User: The target is phosphohistidine phosphatase SixA from Desulfuromonas.

Target sequence: MKLYLMQHGQALSKQDDPERPLSREGVEQIKWTAKAVHRLGLNFDLVICSPKRRAHQTAALVCEKIRYPYSDIRELDVVLPDHEPKELLKHLDRFDGENLLIVGHLPHLSRLTSRLLGRDGDTVRFENGGLLCIELLPEGNLLTSMLTPDQLRLIAGG

Starting minibinder: MTLKEIIKKFKELRKEMNDETYKKLKKLEKEVKKYEDELDDLGGEEQSAYIKAHKAIEEYEKKKKK

In silico complex, binder last:
Amino acid sequence: MKLYLMQHGQALSKQDDPERPLSREGVEQIKWTAKAVHRLGLNFDLVICSPKRRAHQTAALVCEKIRYPYSDIRELDVVLPDHEPKELLKHLDRFDGENLLIVGHLPHLSRLTSRLLGRDGDTVRFENGGLLCIELLPEGNLLTSMLTPDQLRLIAGG
Amino acid sequence: MTLKEIIKKFKELRKEMNDETYKKLKKLEKEVKKYEDELDDLGGEEQSAYIKAHKAIEEYEKKKKK
């Protein structure tokens, strides 16, 4: 199974909007990321996001570009910033597809990758709209790609 | 207590893990739940401090089971 991890796009501060939707810059960045995902030929059997508006908007923009049905996007509390990574891993035990996209938050994404890769501390740096791939294998998990938002934009032609 | 004050205490308390600091860290861990939406806004160093505190807690708990 390939686990794709994305931090939501740049969002408004709580002071600017309590719902913290994507900023204009965040929407633009995620449109570039979505185009890159499409150009890379990536498709997902399941798309999970947190219930936060910024995470759902990010997932929706990516899914629109790759023609993953909007109604099939799953919101799960277990990918919220302060949830334990093992809660998500329990959900993944029942997933029998090949490719899973998770749109989530820090620090959860960092803790999840540390647990999956067996690394001490925060050795993987997430950025808004970046994309990681970890291949889950019985013999040991592999980080197979890590693309920054700038690299994704270049892939997209931006 | 603000989220930034909690993060500062995570950084301080994890430096010397014992039963007293562990109990304080566990209480702060529960308080962080109130700030879930704000955790995402922490800068890189604050994110690192949070992650390192959780690792220190896990390591201490493993030692107690031995």

Nothing here is measured: all structures and effects on binding are computed predictions.

Is the E36S candidate expected to keep, gain or lose binding to the target?

Reply: It is likely to gain binding. E36, on the binder's second helix, rests against the target's L80, P81 and D82. Serine keeps only the D82 contact and adds a hydrogen bond to it, while binder Y50 loses its own bond to that residue. A small hydroxyl plausibly suits the neighboring aspartate better than another negative charge does. This candidate becomes the parent, the design on which further mutations are made.

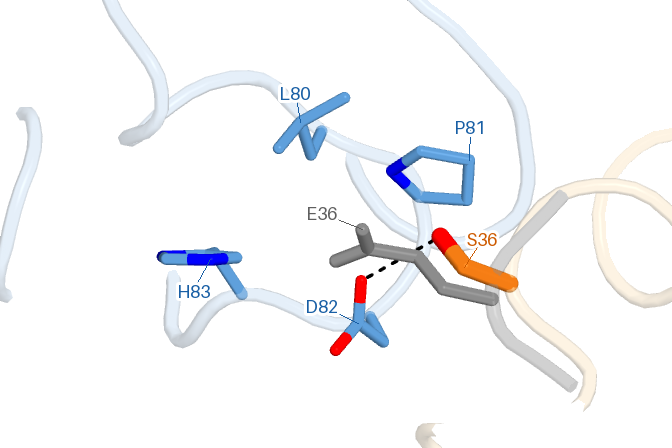
E36S beside target L80, P81, D82 and H83, with the old side chain gray, the new one orange and target residues blue. These views use one predicted model apiece and draw its polar contacts as dashes; a bond that most other predictions lack is treated as absent in the text.

User: Is H54Y good or bad news for binding?

Reply: Bad news: predicted binding suffers greatly. H54, on the binder's third helix, lies against target R111, as does the tyrosine. Elsewhere, binder D37 gains a salt bridge to target K14, but binder S36 loses its hydrogen bond to target D82. The larger ring may shift how the binder sits. The parent keeps H54.

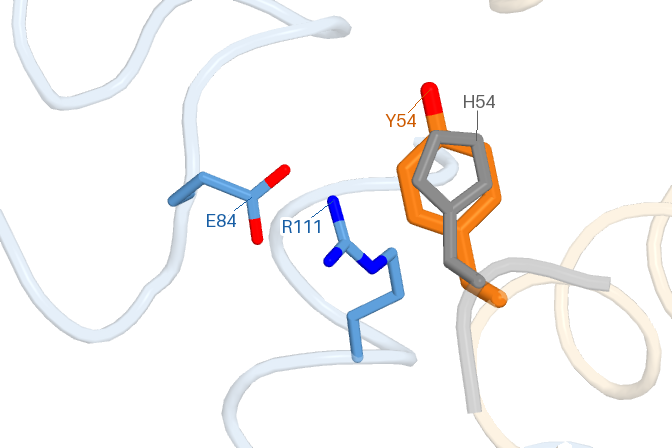
H54Y with target E84 and R111.

User: Can you tell me whether I51R improves or worsens binding?

Reply: It worsens it in the prediction. I51, on the third helix, nestles against target P107, R111 and G121. Arginine trades P107 for S110 and forms salt bridges with target D120 and D122. However, binder K55 loses its pairing with D120, and binder S48 its contact with D122. The new charge seems to displace existing interactions while giving up hydrophobic packing, and I51 stays.

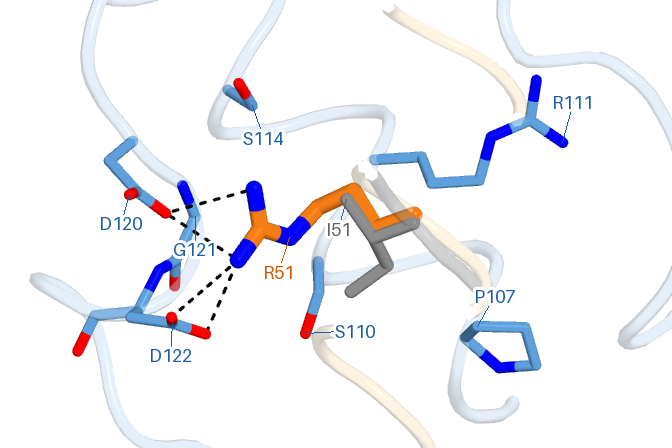
I51R among target P107, S110, R111, D120, G121 and D122.

User: Does E29D make this binder stickier to the target?

Reply: No, it is modelled as about equally sticky. E29, on the second helix, sits near the like charge of target E84. Aspartate is shorter but still negative, so any repulsion presumably remains. Binder D37 loses a backbone hydrogen bond to target R20 at no evident cost. The parent is unchanged.

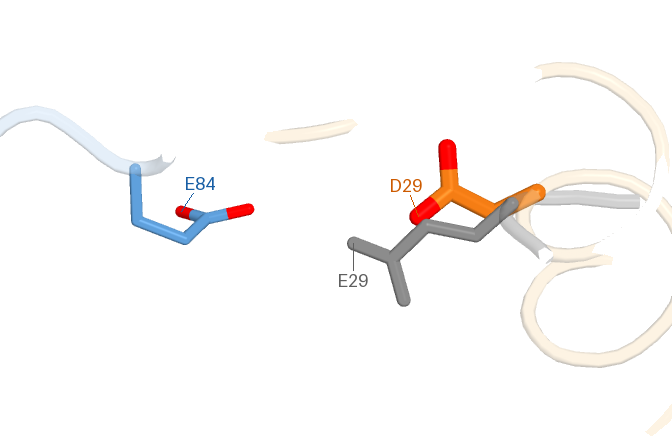
E29D near target E84.

User: Assuming the Q47I candidate were built, would it beat the parent at binding?

Reply: Probably not; they are predicted to be even. Q47, on the third helix, touches target L106 and P107, whereas isoleucine reaches only L106. Binder D40 also loses its hydrogen bond to the L106 backbone, and binder I51 its contact with P107. A nonpolar side chain may suit this patch just enough to offset those losses. The mutation is not kept.

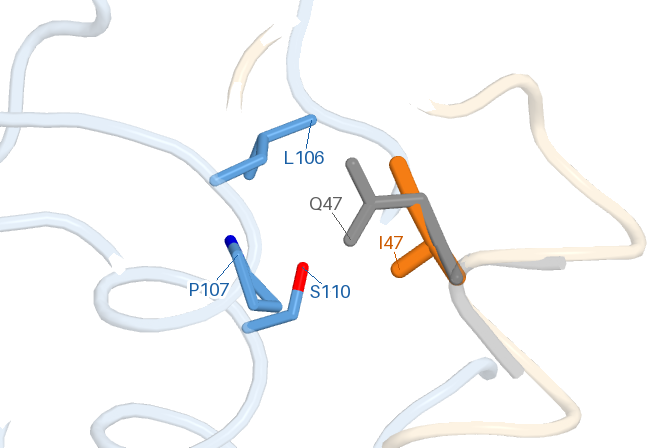
Q47I with target L106, P107 and S110.

User: I would like to know whether Y50M is expected to keep, gain or lose binding.

Reply: It is likely to lose binding. Y50, on the third helix, spans target P107 and R111, but methionine meets only P107. Binder I51 also slips off P107, while binder D40 exchanges its bond to the target's L106 backbone for packing there and a salt bridge to target R20. A broad, rigid ring probably covers this surface better than a flexible chain. Y50 stays.

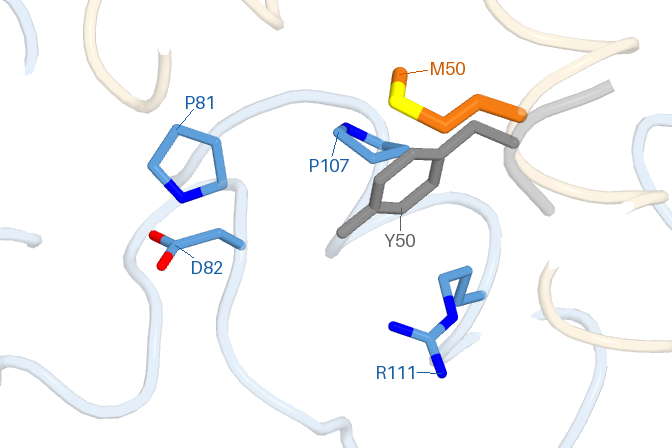
Y50M with target P81, D82, P107 and R111.

User: What is the news for binding with L39Y?

Reply: Bad: computed binding falls steeply. L39, on the second helix, leans on target D82. With tyrosine the binder cannot be placed reliably, so there are no new contacts to read. The ring may be too bulky for the space, and the parent retains leucine.

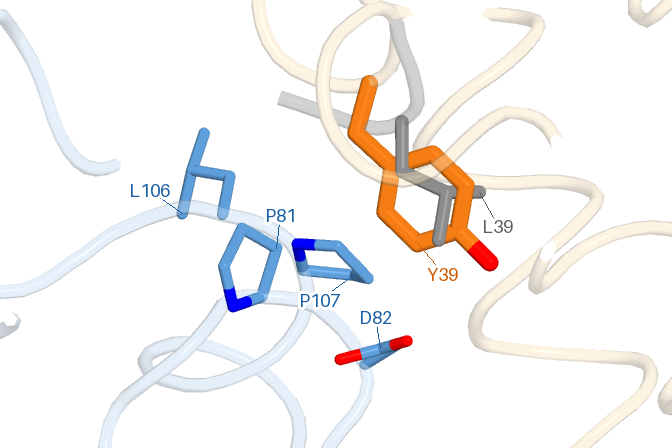
L39Y with target P81, D82, L106 and P107.

User: Does D40Y improve or worsen binding?

Reply: It is predicted to worsen it severely. D40, on the second helix, hydrogen bonds to target H8, H105 and the backbone of L106, and forms a salt bridge with target R54. The tyrosine candidate has no trustworthy bound structure. A large neutral ring is unlikely to replace a compact carboxylate in such a polar network. D40 remains.

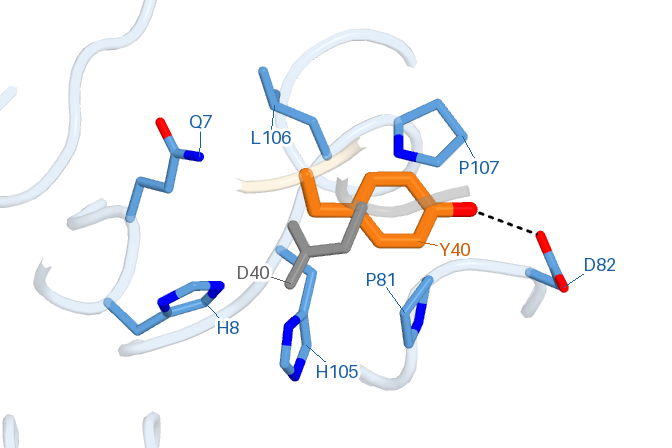
D40Y among target Q7, H8, H105 and L106.

User: Is the binder stickier with L39I?

Reply: No, it is expected to be far less sticky. Leucine's contact with target D82 gives way to an uncertain placement of the whole binder. Isoleucine matches leucine in size but branches nearer the backbone and favors helices less, so shape may matter as well as bulk. The D82 contact alone does not explain so large a drop. L39 stays.

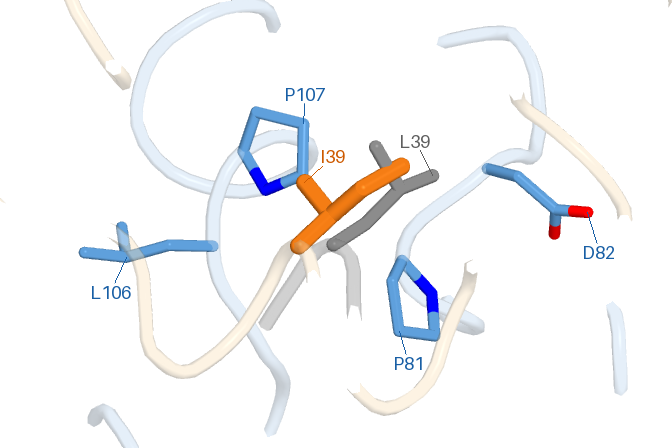
L39I beside target P81, D82, L106 and P107.

User: If the E58N candidate were made, would it outdo the parent?

Reply: Probably not; its predicted binding falls short. E58, on the third helix, is close to the negative target E84 but forms salt bridges with target R111 and R115. Asparagine only grazes E84 and R111, and binder S48 loses contact with target D122. Attraction to the arginines apparently outweighs the repulsion, and the parent keeps E58.

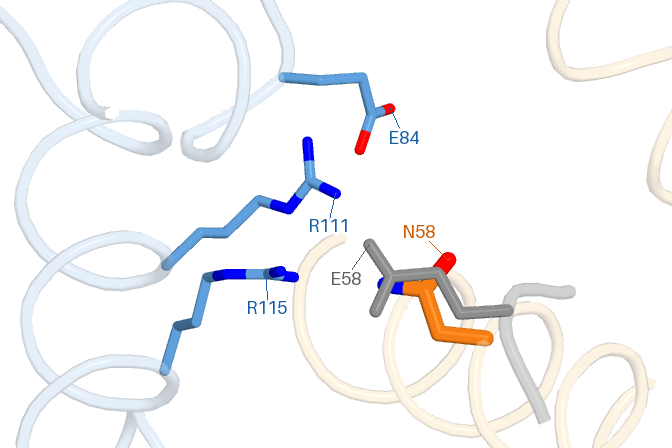
E58N with target E84, R111 and R115.

User: Should I expect D37W to keep, gain or lose binding?

Reply: Expect it to lose a great deal. D37, on the second helix, forms salt bridges with target K52 and R54 and a backbone hydrogen bond to target R20. No dependable arrangement emerges with tryptophan, which removes the charge and probably crowds this basic patch. The mutation is dropped.

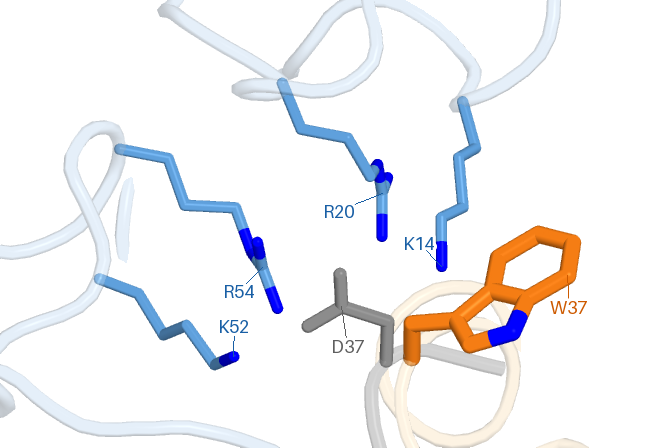
D37W among target K14, R20, K52 and R54.

User: Is Q47L good or bad news for binding?

Reply: Good news: predicted binding rises. Glutamine touches target L106 and P107, while leucine settles on P107 alone. Binder I51 loses its P107 contact, and binder K52 its salt bridge to target D122, so the contacts do not explain the gain. Since isoleucine makes no difference here, leucine's particular shape may fit the proline better. This candidate, carrying E36S and Q47L, becomes the parent.

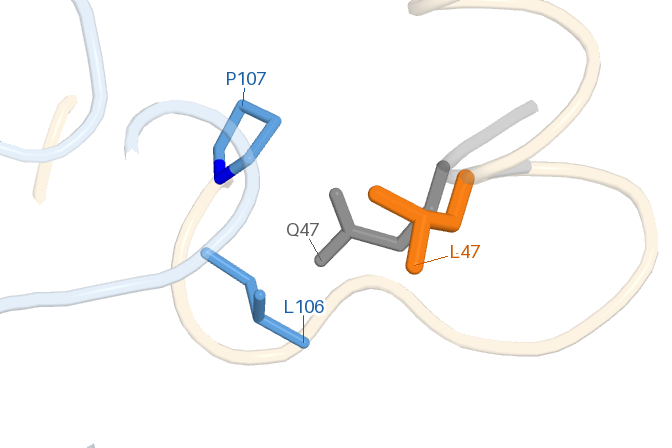
Q47L with target L106 and P107.

User: Can you say whether L39K improves or worsens binding?

Reply: It worsens modelled binding sharply. Leucine sits against target D82, and although lysine could in principle pair with that aspartate, no convincing complex results. Together with tyrosine and isoleucine, this suggests a need for both leucine's shape and its nonpolar character. The parent stands.

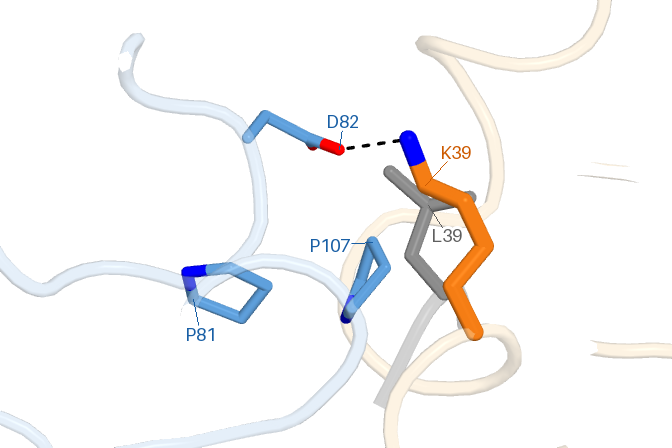
L39K with target P81, D82 and P107.

User: Does D37F make the binder stickier?

Reply: No, it is predicted to be much less sticky. In this parent, D37 forms salt bridges with target R20, K52 and R54. Phenylalanine leaves the binder's position unresolved, as tryptophan does. An aromatic ring seems a poor substitute for an acid among these positive charges, and D37 stays.

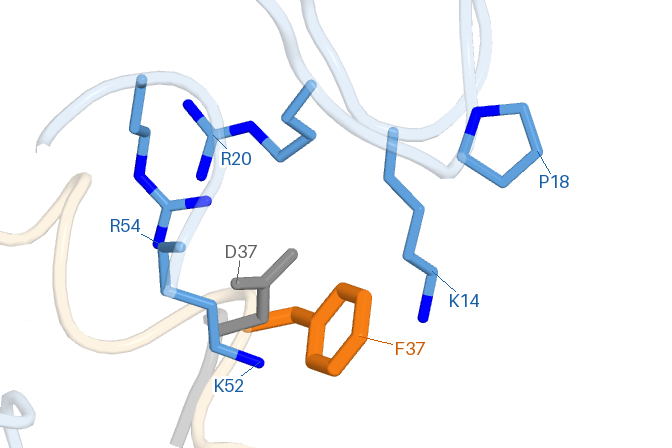
D37F among target K14, P18, R20, K52 and R54.

User: Assuming H54Y were built on the present parent, would it come out ahead?

Reply: Probably not; computed binding falls short, though less drastically than before. Either ring lies against target R111, and the candidate regains the salt bridge between binder K52 and target D122. These contacts do not account for the loss, but histidine is preferred in both backgrounds and is kept.

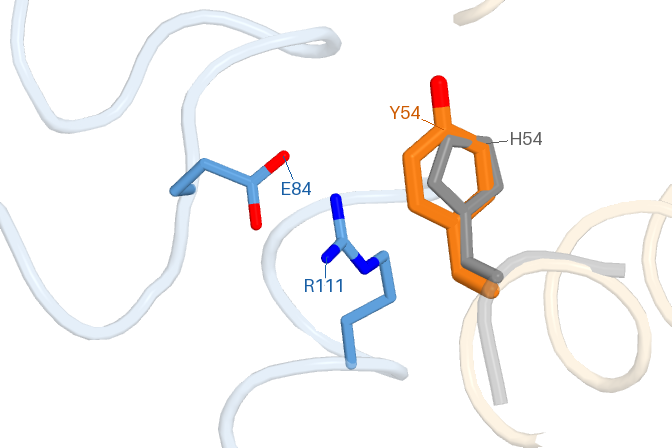
H54Y beside target E84 and R111.

User: Is E29Q expected to keep, gain or lose binding?

Reply: It is likely to gain binding. E29 holds a negative charge near target E84, whereas neutral glutamine hardly brushes it. Binder Y50 also picks up contact with target R111. Because aspartate keeps the charge and brings no benefit, relief of repulsion is a reasonable explanation. E29Q joins E36S and Q47L in the new parent.

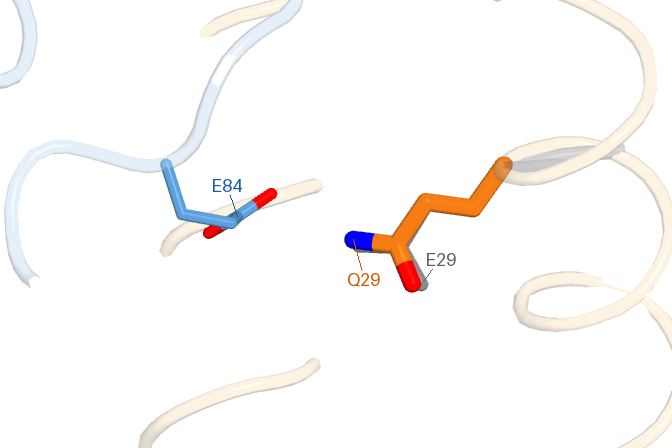
E29Q near target E84.

User: What sort of news is S48N for binding?

Reply: Neutral news, according to the prediction. S48, on the third helix, touches target D122 and hydrogen bonds to it. Asparagine keeps the contact and bonds to that residue's backbone. Binder L47 and I51 now also touch D122, and binder K52 touches target D120, yet the added contacts bring no clear advantage. The parent keeps serine.

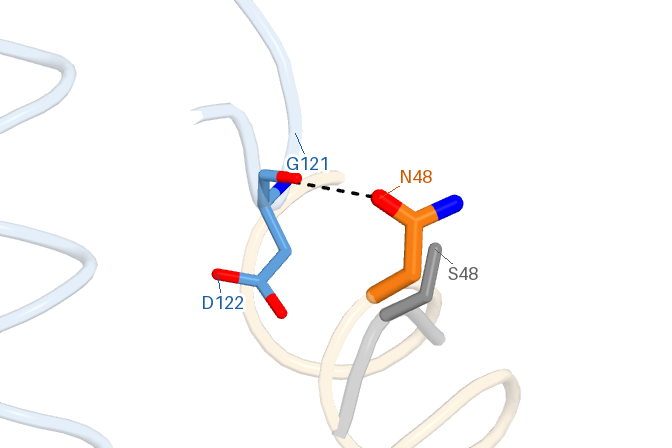
S48N with target G121 and D122.

User: Would D37S improve or worsen binding?

Reply: It is expected to worsen it. Serine preserves the backbone hydrogen bond to target R20 and bonds to it through the side chain too, but gives up aspartate's salt bridges to target R20, K52 and R54. Binder S36 also loses its packing against target D82. The loss is milder than with the aromatics, suggesting that a small polar residue fits but that charge matters too. D37 is retained.

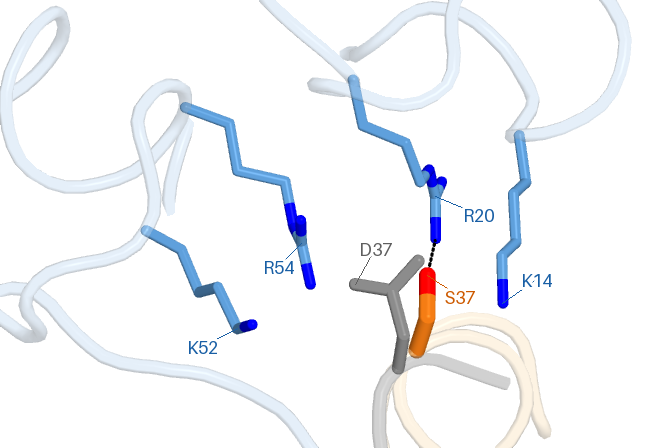
D37S among target K14, R20, K52 and R54.

User: Does S36E make the binder stickier to the target?

Reply: No, it is modelled as less sticky. Restoring glutamate replaces serine's hydrogen bond to target D82 with a salt bridge to target K52 and contact with target P81. Binder Y50 regains its bond to D82, but binder K33 loses contact there, and the salt bridges from binder D37 to target R20 and from binder E58 to target R111 disappear. The new ion pair apparently cannot pay for those disruptions, and S36 stays.

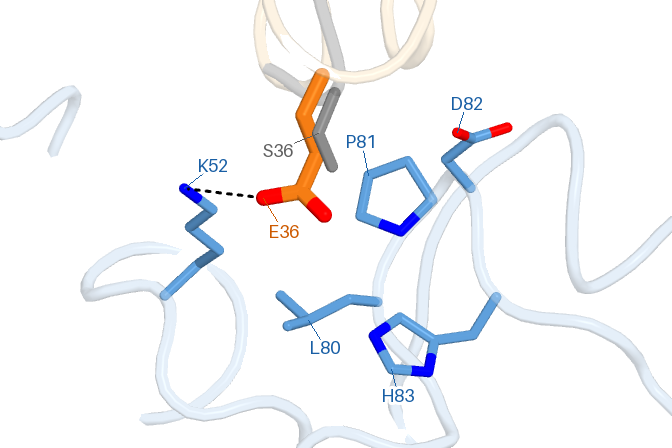
S36E with target K52, L80, P81 and D82.

User: Which design is best overall, and what does this target want from a binder?

Reply: The best carries E29Q, E36S and Q47L. It is predicted to bind far better than the starting design, with a confidently modelled interface.

Final sequence: MTLKEIIKKFKELRKEMNDETYKKLKKLQKEVKKYSDELDDLGGEELSAYIKAHKAIEEYEKKKKK

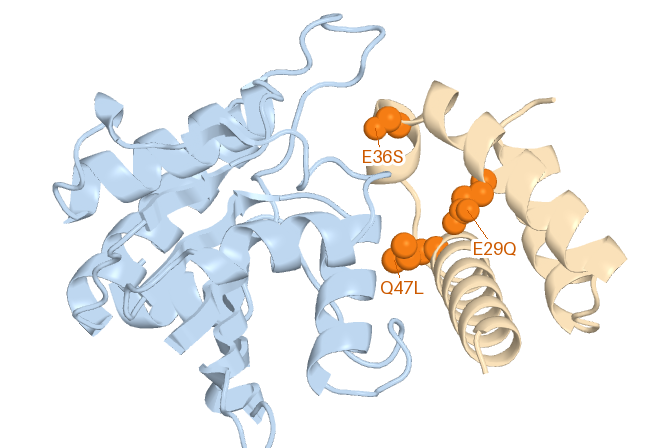
The final complex, with the target pale blue, the binder pale orange and the side chains changed by E29Q, E36S and Q47L as orange spheres.

On the binder's second helix, the predictions favor compact acids facing the target's basic and histidine residues. D37 pairs with target R20, K52 and R54, and D40 engages target H8, H105 and R54. Binder D41 also pairs with R20, though no candidate tests it. Near the target's acidic D82 and E84, they favor neutral side chains: serine at binder position 36, glutamine at 29 and specifically leucine at 39.

On the third helix, they favor leucine at 47 against target P107, with binder Y50, I51 and H54 gathered around target R111 and an acid at 58 to pair with it. Binder position 48 accepts either serine or asparagine as a hydrogen bonding partner for target D122.

The predictions argue against aromatics at binder positions 37 and 40, removing the charge at 37 or 58, and acids at 29 or 36. They also disfavor replacing L39, even with its isomer, as well as methionine at 50 and tyrosine at 54. A new salt bridge that costs existing contacts, as with I51R or S36E, leaves predicted binding weaker.